# Substitutions in a minibinder against an ECF sigma factor

The target is an RNA polymerase sigma-70 factor, ECF subfamily, from Clostridiales bacterium.

Target sequence, possibly one domain of the protein: MFQAEIRRIEKLLYRIAWSYMGSNADVEDAVQDALIKAWEKRESLRDLKQFRPWMSRILTNQCKDLLRKRKKWNFCPLEEAAAQEANAPEPDAPVLEAVSKLKPELSLLITLHYVDGYSIQDLANTLGIPESTVKTRMRSARKQIGKALLVELEEEAE

Starting minibinder sequence: MDNRFIIKTTVIQVIIGAEFPDKDKIRILKFLLKHVKNEEIKEKIIEFLEIFEEKEKEEEEEKQ

Predicted complex (target, then binder):
């Protein structure tokens, strides 16, 4: 039963993890750690209809914890940080840069809605947040992407 | 599926649905057209540009 529910939402889990993490290895680690934690907490889930928002919250918290731990441990290699920044520019940088400036929760909503076809109601139910919050965050995300692209095109015109 | 391709297609749809004046949407789409390398995505951008430009012509005629 638990494994069957996990398989049913596997794509959702990877979408969530990808919105926070920067590499396939980190995504796999975040999902694996979240599954272990979900198994440990499985008795706290009283209604299987709440499985999606319950699991989504566990994974989101795990991603945030991993990012927080990474900040604490990354105060050492100056060379590693410099190498990542030197390799940051991509040929299609304006588009990627606009999306990358979004907070992970906003990027997730954009991806689930526009790529995976989730309705506003589906997002609210799946992520365990009010529809009004989804609508407000979606409106903010679209506006931020548009503003970032307007800035990029104006800077190019110089 | 290439996540970079999916992200670029999503941005086009995001811009179309955003609460911006159509003239600003046209400016953004033309900017993306200059930087996008995938021909399939370019064709999508051009299709939307034609739609928005035709819509602006119709709105100008109605104001007359």
């Amino acid at each position: 039963m638990f494994q069957a529910e996990i398989r049913r939402i596997e794509k959702l889990l990877y979408r969530i993890a990808w919105s926070y993490m920067g590499s396939n290895a980190d995504v796999e680690d975040a999902v694996q750690d979240a599954l272990i934690k979900a198994w440990e907490k499985r008795e706290s889930l009283r209604d299987l209809k709440q499985f999606r928002p319950w699991m989504s919250r566990i994974l989101t918290n795990q991603c945030k914890d991993l990012l927080r731990k990474r900040k604490k441990w990354n105060f050492c290699p100056l060379e590693e940080a410099a190498a990542q920044e030197a390799n940051a520019p991509e040929p299609d940088a304006p588009v990627l840069e606009a999306v990358s400036k979004l907070k992970p929760e906003l990027s997730l909503l954009i991806t689930l809605h526009y790529v995976d076809g989730y309705s506003i109601q589906d997002l609210a139910n799946t992520l365990g947040i009010p529809e009004s919050t989804v609508k407000t965050r979606m409106r903010s995300a679209r506006k931020q992407i548009g503003k970032a692209l307007l800035v990029e095109l104006e800077e190019e015109a110089e | 599926m290439d996540n970079r391709f999916i992200i670029k297609t999503t941005v086009i749809q995001v811009i179309i649905g955003a609460e911006f004046p159509d003239k600003d949407k046209i400016r953004i789409l033309k900017f993306l057209l200059k930087h996008v390398k995938n021909e399939e995505i370019k064709e999508k951008i051009i299709e939307f540009l034609e739609i928005f430009e035709e819509k602006e012509k119709e709105e100008e005629e109605e104001k007359q």

All structures and changes in binding described here are computed predictions, not measurements.

## I to L at position 15, R to L at position 27

When I to L at position 15 and R to L at position 27 are introduced, the predicted complex is weaker. The substitutions reshape a hydrophobic side chain in binder helix 1 and remove a charge from helix 2. Neither design docks reliably, so contacts cannot explain the loss. The starting design remains the parent.

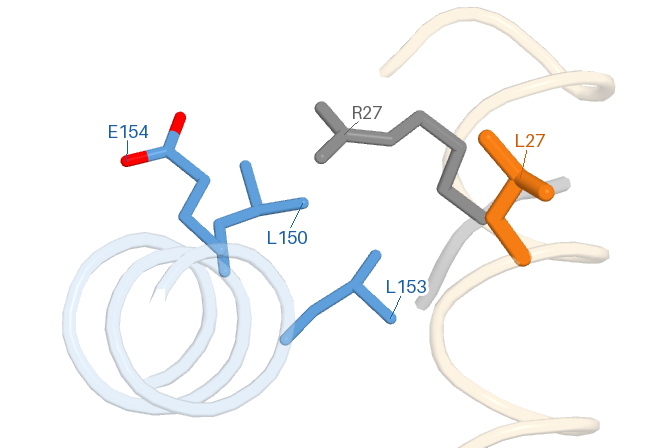
R to L at position 27, with the old side chain gray, the new one orange and target L150, L153 and E154 blue. Here and below, any dashes link polar atoms that lie close in one sampled model; the text follows the consensus of the predictions, so the two can differ.

## R to Y at position 4, L to T at position 32

Introduced into the parent, R to Y at position 4 and L to T at position 32 produce a predicted loss in binding. Helix 1 loses a positive charge and helix 2 some hydrophobic bulk, but without a dependable pose the cause is unclear. Both are dropped.

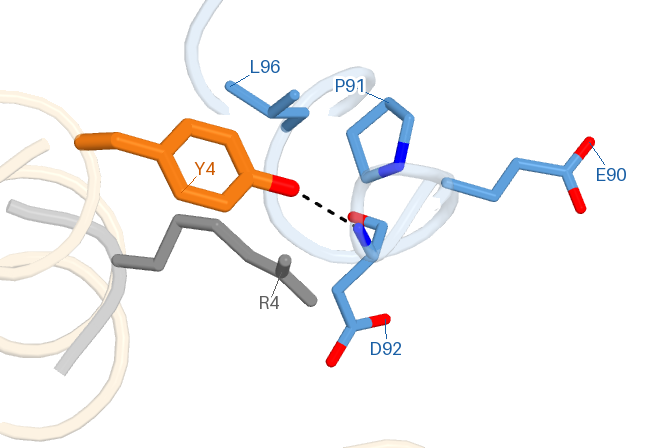
R to Y at position 4, with target E90, P91, D92 and L96.

## V to I at position 11, F to I at position 31

Carrying V to I at position 11 and F to I at position 31, the binder is expected to attach less firmly. Both helical sites stay hydrophobic but change shape. The binder's placement is still too uncertain to offer an explanation, and the parent stays.

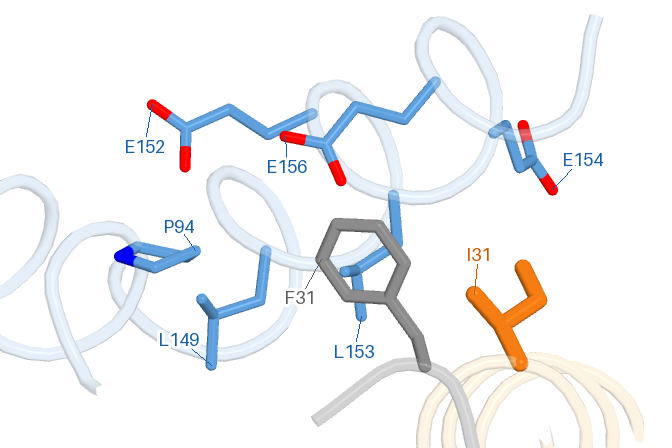
F to I at position 31, with target P94, E152, L153 and E156.

## K to M at position 8

Modeling suggests that, with K to M at position 8, the binder gains affinity. It now takes up a well-defined pose, in which M8 on helix 1 rests against target V95. Methionine has much of lysine's reach without its charge, which probably suits this nonpolar neighbor. This variant becomes the parent.

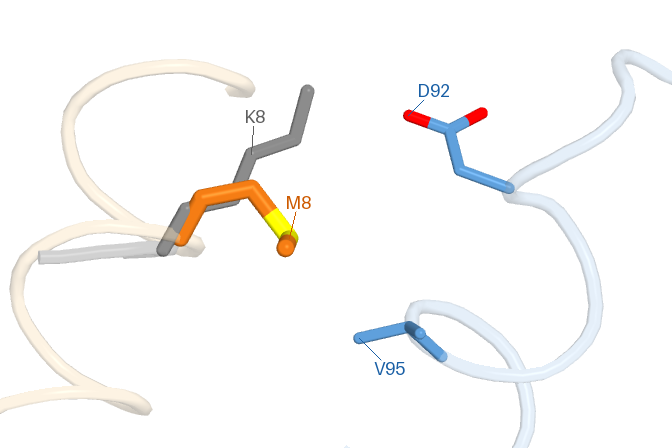
K to M at position 8, with target D92 and V95.

## V to K at position 14

The binder bearing V to K at position 14 is predicted to fall far short of the parent. V14, on helix 1, nestles among target I110, Y114, R142 and I145, whereas the variant has no reliable pose. Lysine likely puts a charge into a largely hydrophobic pocket, beside an already positive arginine. V14 is kept.

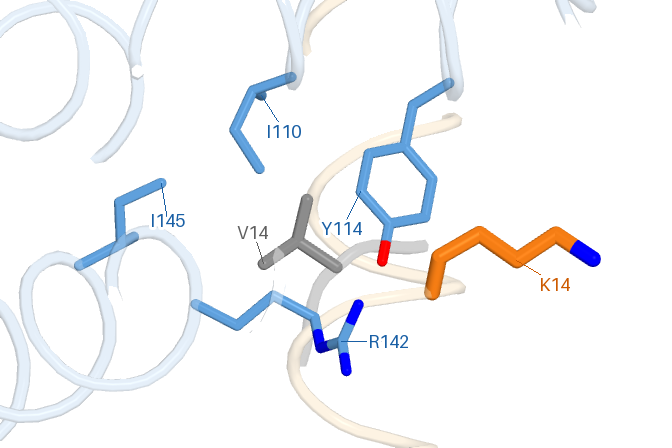
V to K at position 14, with target I110, Y114, R142 and I145.

## N to S at position 3, A to R at 18, R to E at 27

The model suggests that N to S at position 3, A to R at position 18 and R to E at position 27 leave affinity far lower. In the parent, N3 touches target E85, loop residue A18 grazes target R142, and R27 lies on target L153 while forming a salt bridge with E154. The variant's pose is uncertain, but both new charges could meet repulsion, R18 from target R142 and E27 from target E154. None is carried forward.

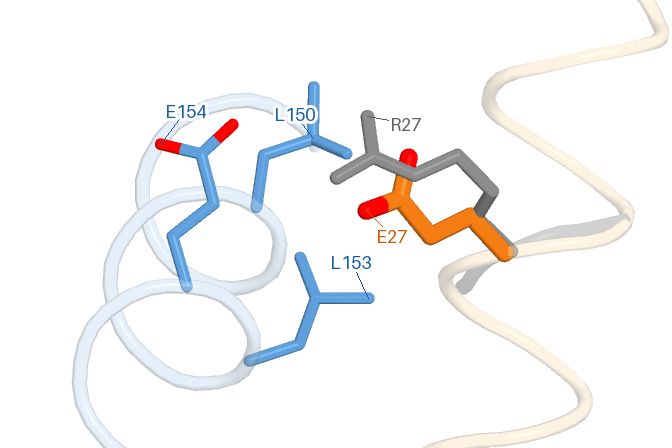
R to E at position 27, overlaid on the parent's pose, with target L150, L153 and E154.

## R to L at position 4, D to Q at 24, R to Y at 27

When R to L at position 4, D to Q at position 24 and R to Y at position 27 are introduced, the modeled complex is much weaker. The parent's R4 pairs with target E90 and D92, and its R27 with target E154, while its D24 only brushes target L150. Removing these salt bridges plausibly explains why the variant no longer docks convincingly. The parent stays.

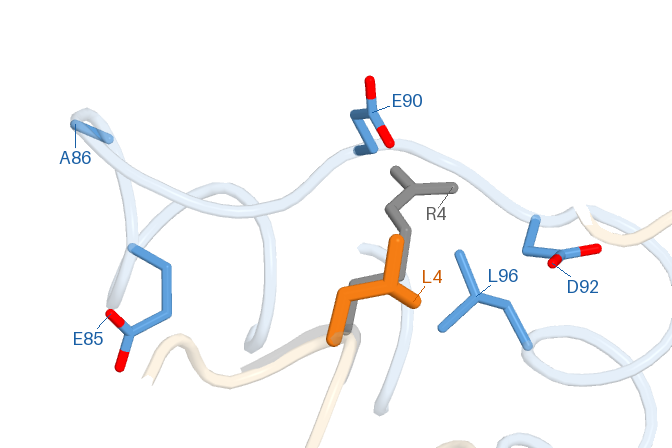
R to L at position 4, with target E85, E90 and D92.

## R to E at position 4, F to M at 31, K to R at 37

In the parent, R to E at position 4, F to M at position 31 and K to R at position 37 produce a large computed loss in binding. No clear pose remains. Glutamate would face the acidic target residues that R4 pairs with, and methionine removes a ring lying against target P94, E152, L153 and E156. The loop substitution beside target P91 looks milder, though the effects cannot be separated. All are discarded.

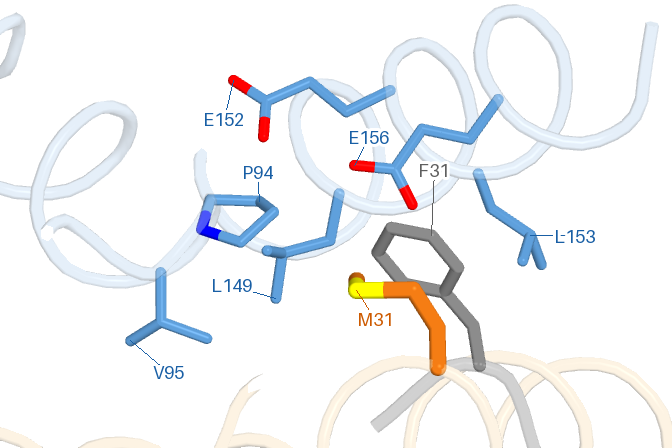
F to M at position 31, with target P94, E152, L153 and E156.

## I to L at position 15, K to R at position 37

With I to L at position 15 and K to R at position 37, the binder is predicted to hold less firmly. Binder R37 touches target P91 as lysine does, but L15 loses isoleucine's contact with target L149. Binder I28 also parts from target G146, and binder L32 from L149. Leucine's different branching may disturb the fit of both helices. The parent is retained.

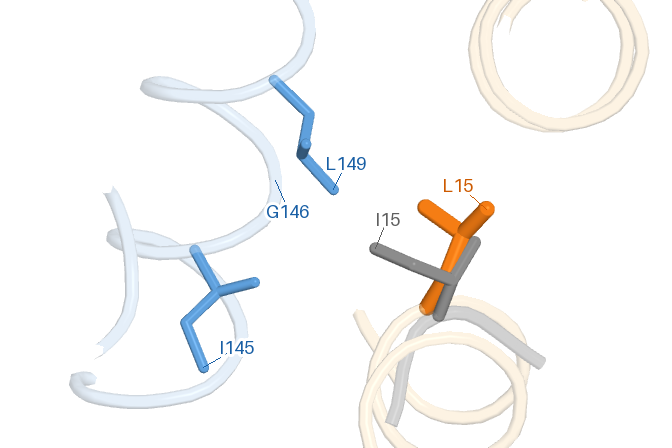
I to L at position 15, with target I145, G146 and L149.

## T to F at position 10, D to F at 24, F to R at 31

Modeling suggests that, with T to F at position 10, D to F at position 24 and F to R at position 31, the binder loses a great deal of affinity. The variant cannot be placed reliably. Phenylalanine may be too bulky where binder T10 meets target Y114 or binder D24 skims target L150, and arginine may poorly replace the ring against target P94 and L153. None is kept.

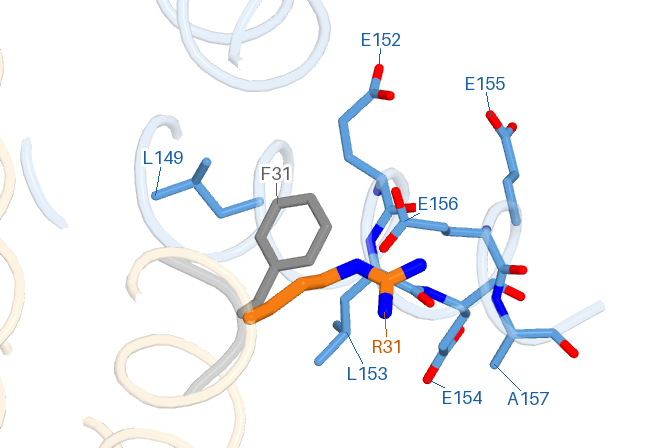
F to R at position 31, overlaid on the parent's pose, with target L149, E152, L153 and E156.

## I to V at position 6, G to S at 17, I to V at 28

The binder bearing I to V at position 6, G to S at position 17 and I to V at position 28 underperforms the parent in the predictions. Binder V6 still meets target V115, and S17 only grazes target Y114 and R142. On helix 2, V28 keeps target L149 and L150 but no longer reaches G146, so looser packing may contribute. The parent stays.

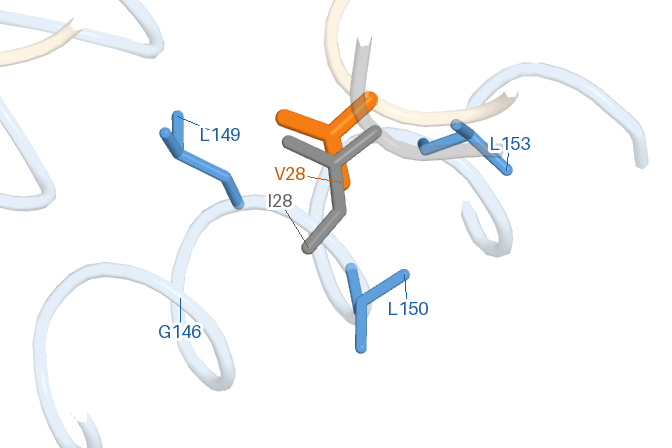
I to V at position 28, with target G146, L149 and L150.

## Q to E at position 13, E to V at position 19

The model suggests that Q to E at position 13 and E to V at position 19 leave affinity much lower. In the parent, Q13 leans on target Y114 and loop residue E19 forms a salt bridge with target R139. The variant has no settled pose. Losing that bridge is a plausible cause, although the new charge at position 13 may also matter. Both are dropped.

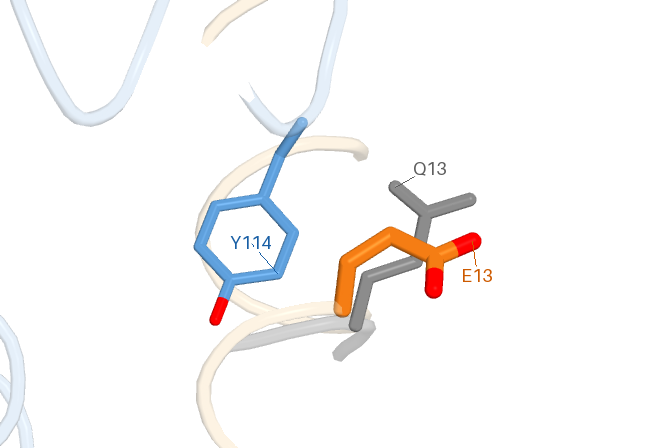
Q to E at position 13, with target Y114.

## V to I at position 14

When V to I at position 14 is introduced, the predicted complex is weaker. Isoleucine adds just one methylene group, yet the pose becomes uncertain. The pocket formed by target I110, Y114, R142 and I145 appears to have little spare room, which also fits the larger penalty for the longer, charged lysine. V14 stays.

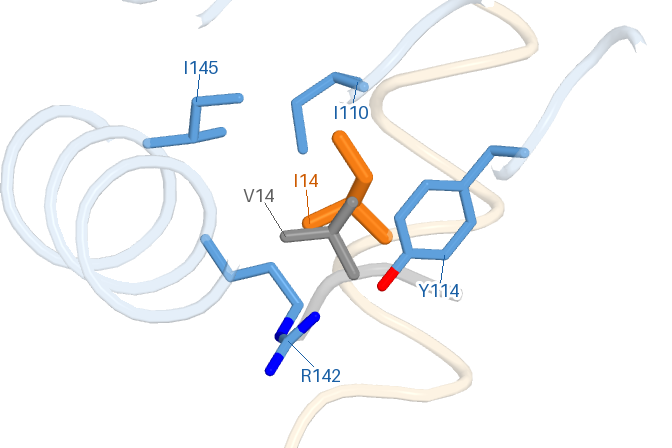
V to I at position 14, with target I110, Y114, R142 and I145.

## L to R at position 32

Introduced into the parent, L to R at position 32 produces a large predicted loss in binding. L32 on helix 2 sits against target L149, while the variant lacks a dependable pose. A long, charged side chain probably disrupts this hydrophobic packing, or the binder's own fold. L32 is kept.

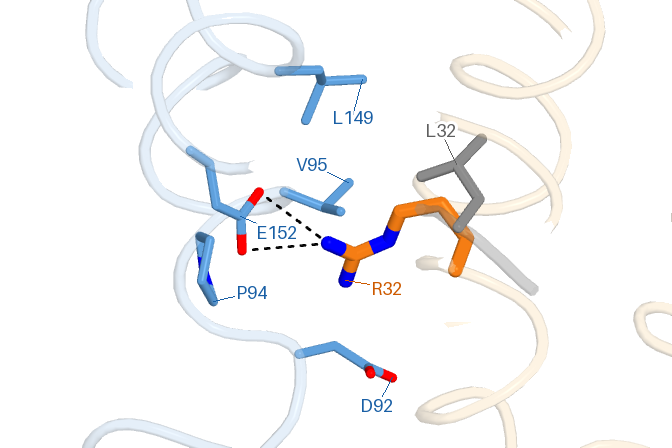
L to R at position 32, with target P94, V95 and L149.

## G to E at position 17, K to Q at position 37

Carrying G to E at position 17 and K to Q at position 37, the binder is expected to attach more firmly. G17, at the end of helix 1, scarcely reaches target R142. Glutamate forms a salt bridge with that arginine, and both packs against and hydrogen-bonds to target Y114. Binder Q37 keeps the contact with target P91, and binder D24 settles onto target L150. The new contacts point to E17 as a likely contributor, but neither substitution is tested alone. Both enter the new parent.

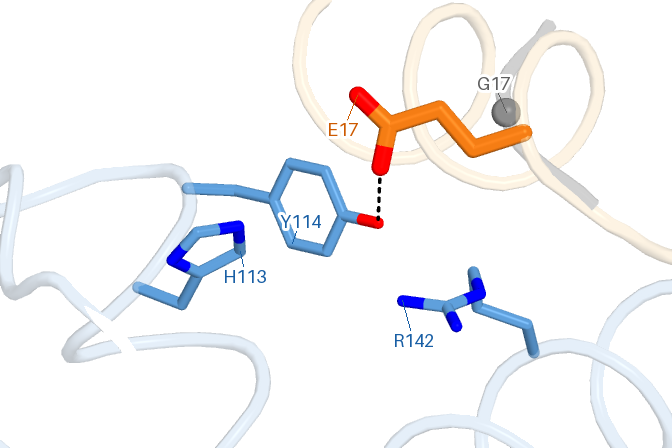
G to E at position 17, with target H113, Y114 and R142.

## H to R at position 35, K to L at 55, E to D at 59

Modeling suggests that, with H to R at position 35, K to L at position 55 and E to D at position 59, the binder gains affinity. H35 on helix 2 touches target P94 and hydrogen-bonds to target E156 and the P91 backbone. Arginine instead lies along target P91 and D92 and forms a salt bridge with E156, which seems to suit these acidic surroundings. Positions 55 and 59, on helix 3, make no lasting target contact before or after.

Elsewhere, binder R4 gains contact with target E85, and binder M8 with target D92. Binder F31 and K34 lose theirs with target E156, as does binder L32 with target L149. The gain cannot be assigned to one substitution, and all three pass into the new parent.

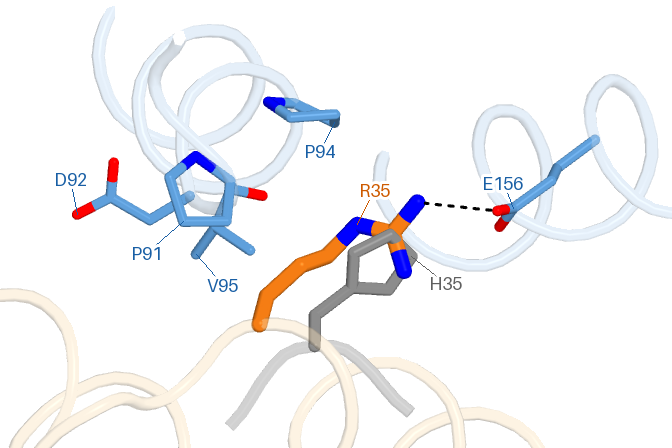
H to R at position 35, with target P91, D92, P94 and E156.

## N to P at position 3, Q to D at 13, I to V at 26

The binder bearing N to P at position 3, Q to D at position 13 and I to V at position 26 is predicted to underperform the parent. Binder D13 still touches target Y114, and positions 3 and 26 have no persistent target contact in either design. Binder M8 loses target D92, perhaps through a shift in helix 1, but the contacts explain little. The parent stays.

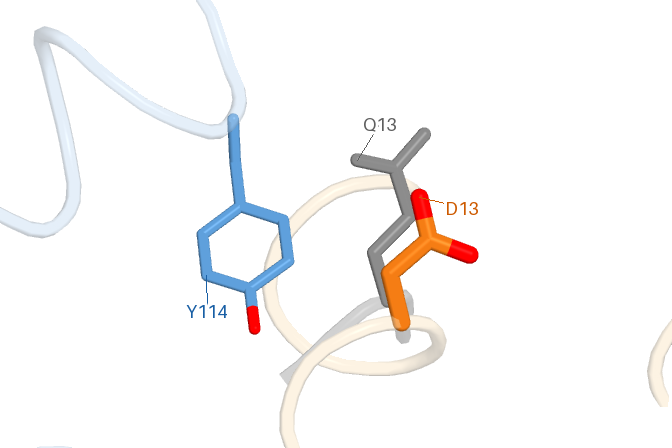
Q to D at position 13, with target Y114.

## Q to D at position 13, N to Y at position 38

The model suggests that Q to D at position 13 and N to Y at position 38 leave affinity about where it is. Aspartate preserves the contact with target Y114, and loop position 38 engages the target in neither design. This hints that the preceding loss comes from position 3 or 26, unless Y38 compensates here. Neither substitution is adopted.

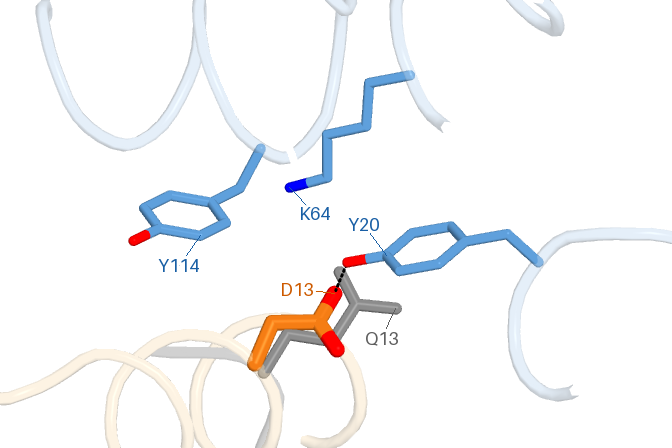
Q to D at position 13, with the parent overlaid on the variant's pose, beside target Y20, K64 and Y114.

## T to R at position 9, P to S at 21, F to Y at 48

When T to R at position 9, P to S at position 21 and F to Y at position 48 are introduced, predicted binding is essentially no different. These sites, in helix 1, a loop and helix 3, form no stable target contacts before or after. Binder F31 regains target E156 without evident benefit. The parent is retained.

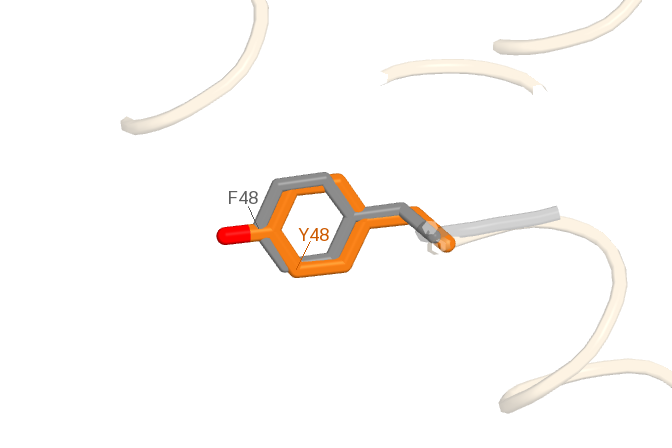
F to Y at position 48, with no target residue near enough to draw.

## The resulting design

The best design overall combines K to M at position 8, G to E at position 17, H to R at position 35, K to Q at position 37, K to L at position 55 and E to D at position 59. It is predicted to bind far better than the start, with a confidently modeled interface.

Final sequence: MDNRFIIMTTVIQVIIEAEFPDKDKIRILKFLLKRVQNEEIKEKIIEFLEIFEELEKEDEEEKQ

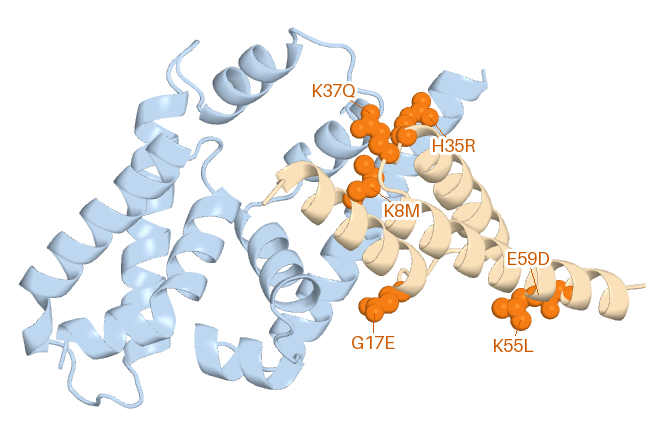
The final complex, with the target pale blue, the binder pale orange and side chains that differ from the start as orange spheres.

## What this target wants from a binder

The predictions favor a closely fitted hydrophobic face. On binder helix 1, this means methionine at position 8 against target V95, a compact valine at 14 between target I110, Y114, R142 and I145, and probably isoleucine at 15 against target L149. Binder I6, I7 and loop residue F20 extend this face. On helix 2, I28, F31 and L32 supply bulky nonpolar side chains for target V95, L149, L150 and L153.

Around this face, the predictions favor complementary charges: binder arginines at 4, 27 and 35 for target E85, D92, E154 and E156, and binder glutamates at 17 and 19 for target R142 and R139.

Single substitutions argue against positive charge at binder positions 8, 14 and 32, and against extra bulk at 14. Less directly, the combined variants argue against removing or reversing the charges at 4, 19 and 27, shortening I28, or replacing the aromatic ring of F31.